The target is DNA polymerase subunit beta from Alphaproteobacteria, possibly a single domain of it: MIDERNIQQIGTLLAEAIGPSRIILFGSFARGDAREESDLDLLVVEPAVENRVREITRLQQLLRPLRIPVDLLVCSVAEMEERRTYSSGAIYWALQEGRIIHDSLG

The starting binder is a 118-residue nanobody: QVQLVESGGGLVQPGGSLRLSCVDSRSISNIYSRNWYRQAPGKERELVAALFSTGTTKYADSVKGRFTISRDNAKNTVYLQMRDLKPEDTAVYYCNLFLRSVDYDDPWGQGTQVTVSS

Folding the sequences together gives this model.
Amino acid sequence: MIDERNIQQIGTLLAEAIGPSRIILFGSFARGDAREESDLDLLVVEPAVENRVREITRLQQLLRPLRIPVDLLVCSVAEMEERRTYSSGAIYWALQEGRIIHDSLG
Amino acid sequence: QVQLVESGGGLVQPGGSLRLSCVDSRSISNIYSRNWYRQAPGKERELVAALFSTGTTKYADSVKGRFTISRDNAKNTVYLQMRDLKPEDTAVYYCNLFLRSVDYDDPWGQGTQVTVSS
Repeated sequence: MIDERNIQQIGTLLAEAIGPSRIILFGSFARGDAREESDLDLLVVEPAVENRVREITRLQQLLRPLRIPVDLLVCSVAEMEERRTYSSGAIYWALQEGRIIHDSLG
Repeated sequence: QVQLVESGGGLVQPGGSLRLSCVDSRSISNIYSRNWYRQAPGKERELVAALFSTGTTKYADSVKGRFTISRDNAKNTVYLQMRDLKPEDTAVYYCNLFLRSVDYDDPWGQGTQVTVSS
């Protein structure tokens, strides 16, 4: 079972690899209904995202040695602000009920 | 292409009940939540109920205890059971799916009218 120590470890690794960022835990671990097979859901907000697929791959490779099943969503600050007021996808729920585990966007 | 079709709306007296259905013609595996929204004349669309893949549900305060969201996976159907209906529940009700991707539009149904009047 993924625990708080693992979550903090992941947050630190991601923050060091990205620089200015906001990392939000959402999904079942944020709601408190996670099961043994549940992935850890994270939304990573970066100032800009040039290539989303490449960025997700880079961050997943960084996390691979931890052997923790993490499901990453990556968005830009602009995309986050667009989705904040409009109900659209998992980003809406991340912003409504997520827990910020790192915030260095300012 | 995902097509969502709502049904079950209609005219009902205060205190009555209706069950809305929403059929998803395709089985999508990347769904984060299945939702019901409503929009009353002159108002913004609001979330009424959400059903997450874990089975956890969430409701607007105005409908807690009166409405129940559920699903039947064999029929690719999500339901909204509405009880103790009030005139303020009058709206067009929409179902939609929130997907786990930022790159695809979330699918919406066309809506079904619910009218609660004496």

The site on the target combines a loop carrying S87, S88 and G89, helical residues A90, I91 and W93, and a stretch from F26 to R35. Charged groups include the acids D41, D71 and E97 and the basic R52.

Every structure and binding outcome here is computed rather than measured. Residues are numbered sequentially along each chain, without an antibody numbering scheme. Each candidate is compared with the parent, the best design so far.

## Candidate 1: S53G and F98N

With S53G in CDR2 and F98N in CDR3, predicted binding is far better. Position 53 makes no lasting target contact before or after. F98 lay against the target's S87, G89, Y92 and W93, while N98 keeps the G89 and W93 contacts and hydrogen bonds to S88, W93 and the G89 backbone. The binder's K58 loses its salt bridge to the target's E97.

A smaller side chain may fit better here, though neither mutation can be credited alone. Both carry forward.

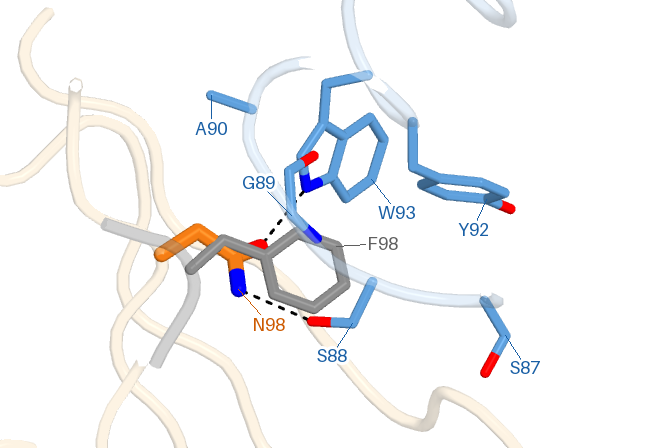
F98N beside the target's S87, S88, G89 and W93, with the old side chain gray, the new one orange and target residues blue. Each close-up shows one of several predicted models, with close polar atoms joined by dashes; the discussion ignores those that don't recur across predictions.

## Candidate 2: Y32H and D103Q

Introducing Y32H in CDR1 and D103Q in CDR3 greatly weakens modelled binding. The parent's Y32 rests against the target's F26, G27 and W93 and hydrogen bonds to R31, E97 and the G27 backbone. Its D103 forms a salt bridge with the target's R52. The candidate has no reliable docked structure, so the smaller ring, the lost charge or both could be responsible.

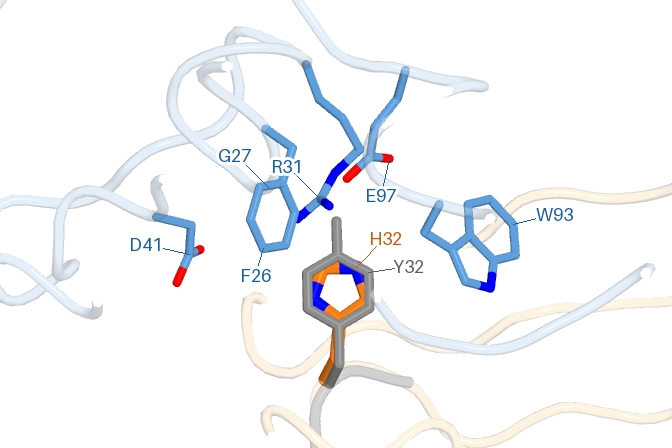
Y32H near the target's F26, G27, R31 and W93.

## Candidate 3: F52Y

Once F52Y is made in CDR2, the binder is expected to grip far more loosely. F52 touches the target's R31 and W93, but Y52 keeps only R31. The binder's Y32, S33 and L47 also lose their contacts with W93. In this parent, one added hydroxyl seems to unsettle the whole cluster around that tryptophan.

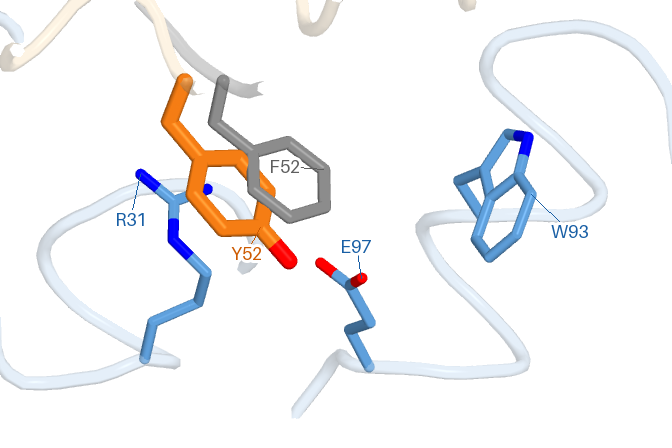
F52Y with the target's R31, W93 and E97.

## Candidate 4: Y32R

Y32R is judged far worse than the parent in predicted binding. Arginine stays against the target's F26 and finds salt bridges with D41 and D71, but gives up tyrosine's hydrogen bonds and its contacts with G27 and W93. The binder's S33 and K58 also lose hold of W93. The new charge pairs apparently cannot replace a flat ring lying against this surface.

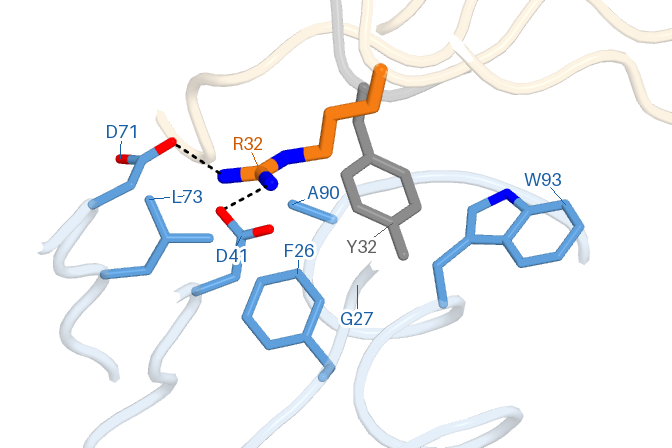
Y32R among the target's F26, D41, D71 and W93.

## Candidate 5: T54I and N96D

Adding T54I in CDR2 and N96D in CDR3 weakens predicted binding. T54 hydrogen bonds to the target's D33 and, through its backbone, to R35, whereas I54 only leans against R35. N96 hydrogen bonds to the target's S88, while D96 has no stable contact. Both mutations remove a side-chain hydrogen bond donor, and either loss might matter.

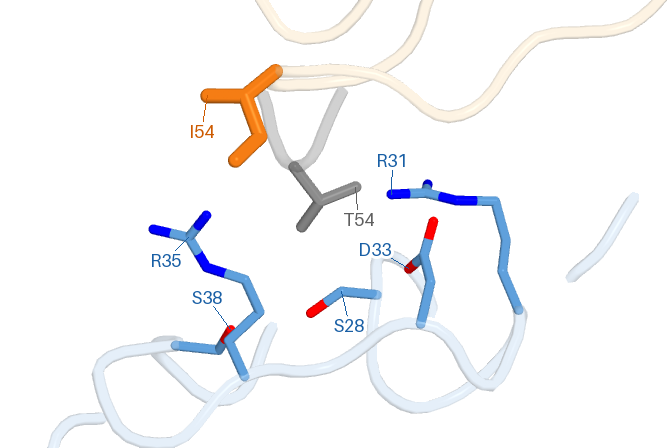
T54I beside the target's D33 and R35.

## Candidate 6: N35Q

With N35Q in CDR1, the binder is expected to hold the target less tightly. Asparagine and the longer glutamine both just graze the target's W93, so the contacts do not explain the drop.

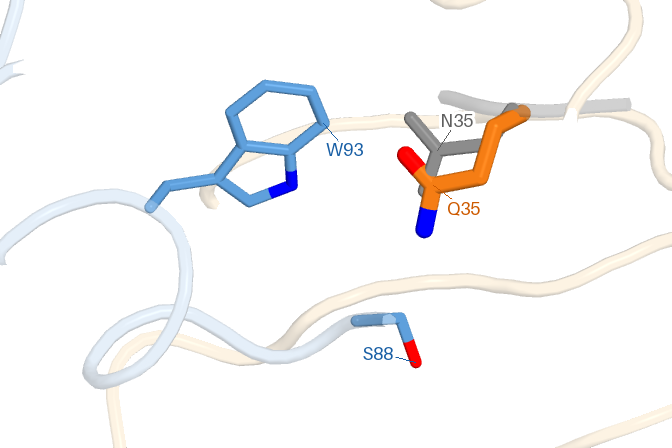
N35Q near the target's S88 and W93.

## Candidate 7: Y32K and R100A

The candidate carrying Y32K and, in CDR3, R100A comes out far worse in computed binding. It removes both the ring at 32 and the arginine that forms salt bridges with the target's D41 and D71. The prediction finds no convincing placement for the binder, and the two effects cannot be separated.

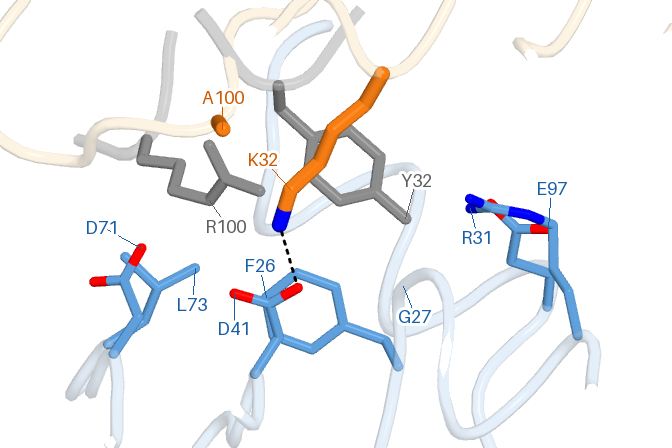
Y32K and R100A with the target's F26, G27, D41 and D71.

## Candidate 8: N35S and D103E

When N35S and D103E go in together, modelled binding weakens. S35 loses the faint contact with the target's W93, while E103 preserves the salt bridge to R52. Elsewhere, the binder's S33 and N98 lose hydrogen bonds to W93, and V102 loses its backbone bond to the target's R83. Either mutation could be shifting the loops, even with the charge pair intact.

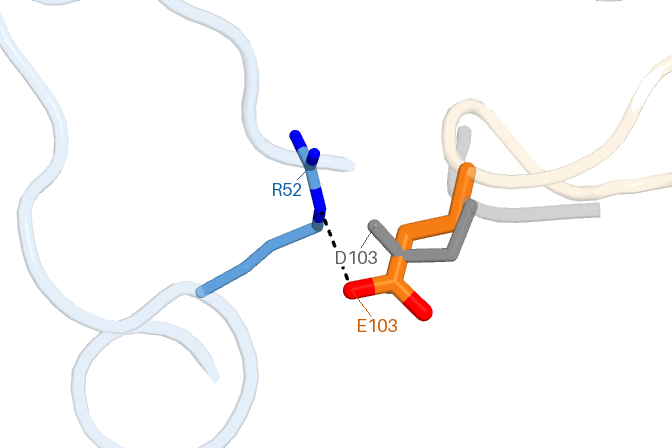
D103E beside the target's R52.

## Candidate 9: R100G

Once R100G is made, the predicted grip is far looser. Glycine has no side chain to reach the target's D41 and D71, and the binder no longer settles into a dependable pose. This single mutation suggests that R100 is an anchor, although glycine's flexibility may add to the damage.

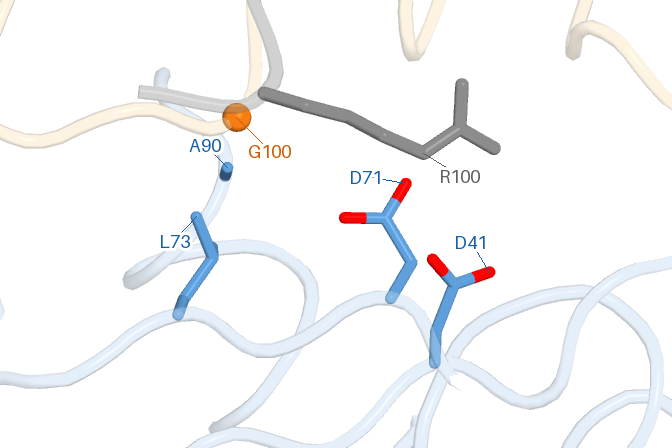
R100G laid onto the parent's pose, with the target's D41, D71 and L73.

## Candidate 10: N98V

N98V is judged better than the parent in predicted binding. Valine gives up asparagine's hydrogen bonds and nestles against the target's G89, A90 and W93. The binder's R100 gains close contact with D71 and its W108 with S88, while S33 loses its hydrogen bond to W93.

A compact nonpolar group seems to suit this spot better than an amide, which must shed water to make its bonds. V98 joins the parent.

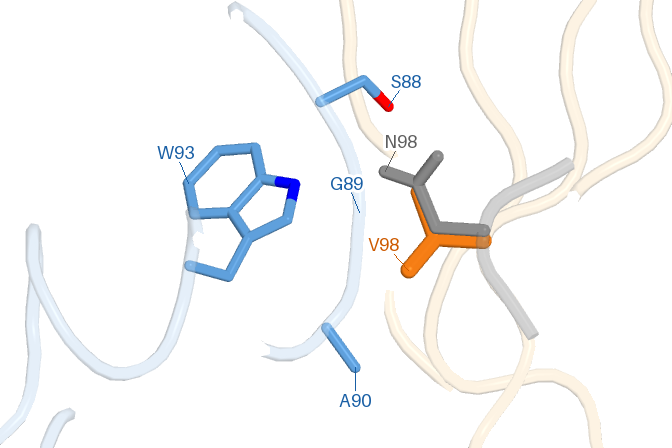
N98V against the target's G89, A90 and W93.

## Candidate 11: Y32N and S101T

Introducing Y32N with S101T in CDR3 sharply weakens predicted binding. N32 only brushes the target's F26, losing the ring's broad contact and tyrosine's hydrogen bonds. Position 101 stays peripheral, lightly touching the target's L73 and now A90. The lost ring is the likelier cause, though the pair does not isolate it.

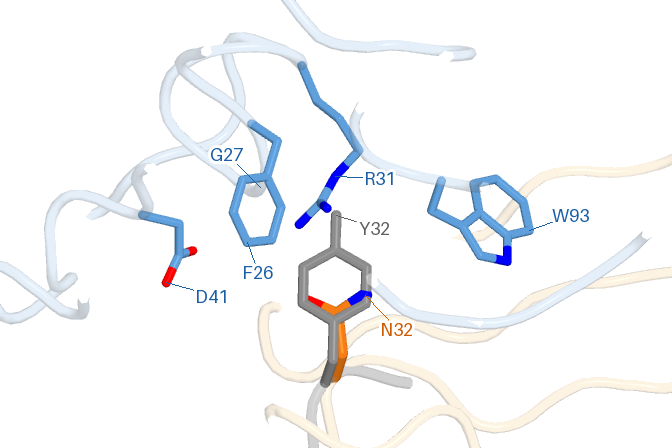
Y32N near the target's F26, G27 and W93.

## Candidate 12: Y32F and F52Y

With Y32F and F52Y, the binder is expected to grip about as tightly as the parent. F32 loses tyrosine's hydrogen bonds but still covers the target's F26, G27 and W93. Y52 keeps both R31 and W93 this time and hydrogen bonds to E97, while the binder's K58 slips off W93.

The ring at 32 appears to matter more than its hydroxyl. The contrast with candidate 3 could reflect Y32F, the valine now at 98, or both. The parent stays unchanged.

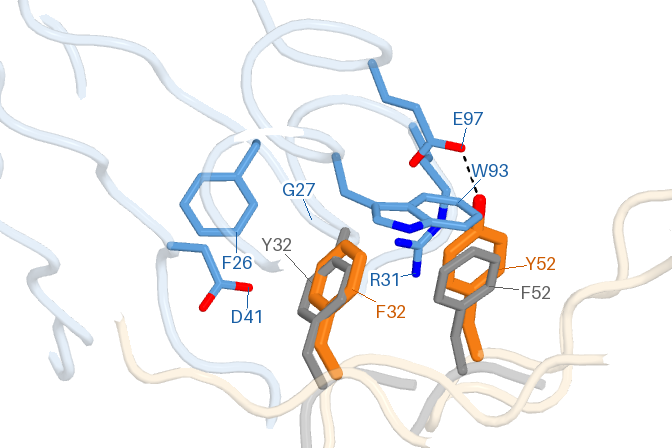
Y32F and F52Y around the target's F26, R31, W93 and E97.

## Candidate 13: F52G

F52G is rated far worse in modelled binding. Without the ring, position 52 reaches neither R31 nor W93 on the target. An aromatic face can lie well against both arginine and tryptophan, and glycine presumably leaves a gap.

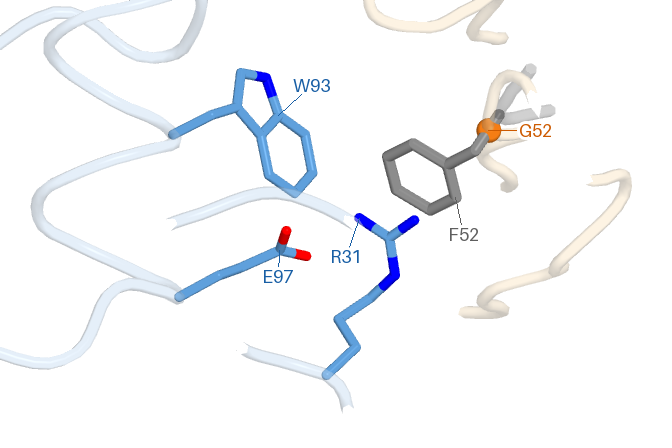
F52G with the target's R31 and W93.

## Candidate 14: T56K

When T56K is introduced in CDR2, predicted binding is essentially unchanged. Lysine still touches the target's D33 but loses threonine's hydrogen bond, and no salt bridge forms. Placing a positive charge near an acid brings no evident gain here, and T56 stays.

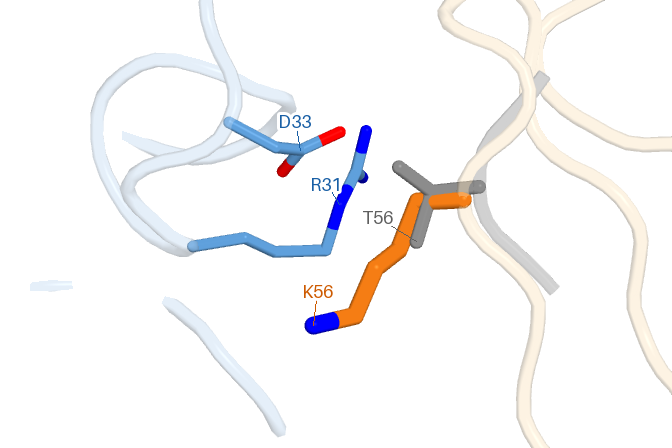
T56K beside the target's R31 and D33.

## Candidate 15: F52Q

Once F52Q is made, the expected grip is much weaker. Glutamine retains the target's R31 but misses W93, and the binder's Y37 and W108 lose close contact with S87 and S88, respectively. Every unfavorable variant at 52 has lost its W93 contact, which points to that interaction as the important one.

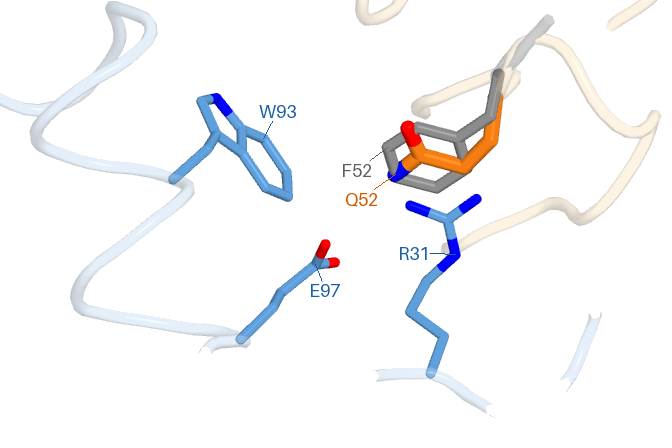
F52Q near the target's R31 and W93.

## Candidate 16: V102L

V102L in CDR3 is judged better in predicted binding. Leucine meets the same target residues as valine: R52, L73 and I91. The backbone hydrogen bond to R83 disappears, as do bonds from the binder's Y37 and N96 to S88. The larger side chain may fill this greasy patch more fully, though the contacts alone do not show why it helps. L102 carries forward.

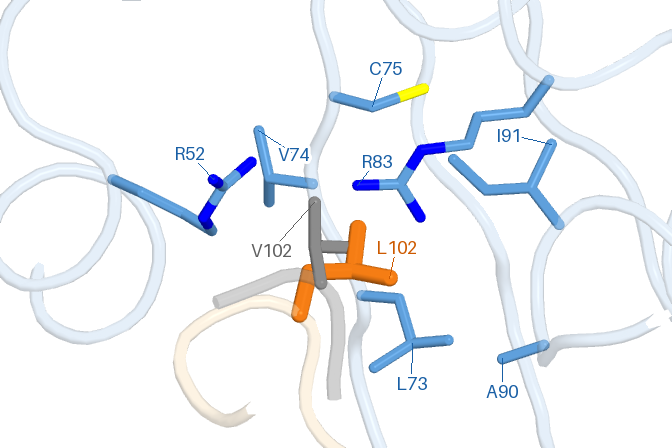
V102L among the target's R52, L73, R83 and I91.

## Candidate 17: V98I and R100K

Adding V98I and R100K greatly weakens computed binding. I98 keeps the contacts with the target's G89, A90 and W93, and K100 keeps both salt bridges, though it fits less closely against D71. The binder's Y37 regains its bond to S88, but Y32, A50 and F52 all lose W93. Extra bulk at 98 or lysine's shorter reach could be shifting the binder.

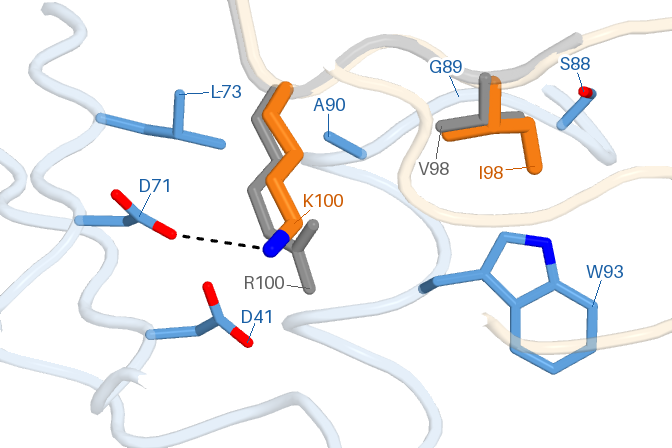
V98I and R100K with the target's D41, D71, G89 and W93.

## What this target wants

The best design is candidate 16, carrying S53G, F98V and V102L relative to the start. Its predicted binding is far better than the starting binder's, and its interface is modelled with confidence.

Its sequence is: QVQLVESGGGLVQPGGSLRLSCVDSRSISNIYSRNWYRQAPGKERELVAALFGTGTTKYADSVKGRFTISRDNAKNTVYLQMRDLKPEDTAVYYCNLVLRSLDYDDPWGQGTQVTVSS

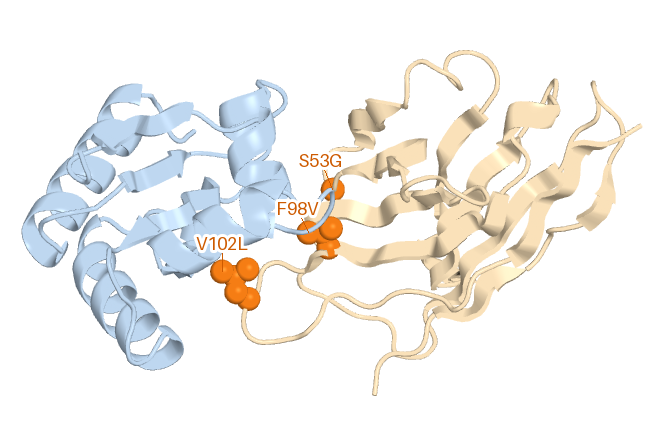
The final complex, with the target pale blue, the binder pale orange and the side chains that differ from the start as orange spheres.

The predictions favor a binder that surrounds the target's W93, using aromatic rings at 32 and 52 and a compact valine at 98, supported by L47, A50 and K58. They also favor arginine at 100 facing the target's D41 and D71, and leucine at 102 against R52, L73 and I91. The best design keeps D103 paired with the target's R52 and T54 bonded to D33, though neither was changed alone. Position 56 tolerates lysine.

The predictions argue against losing either ring, removing the side chain at 100, or replacing N35 or R100 on the assumption that a similar residue is safe. Tyrosine at 52 depends on its surroundings. Above all, they discourage trading nonpolar contact around W93 for extra hydrogen bonds or salt bridges.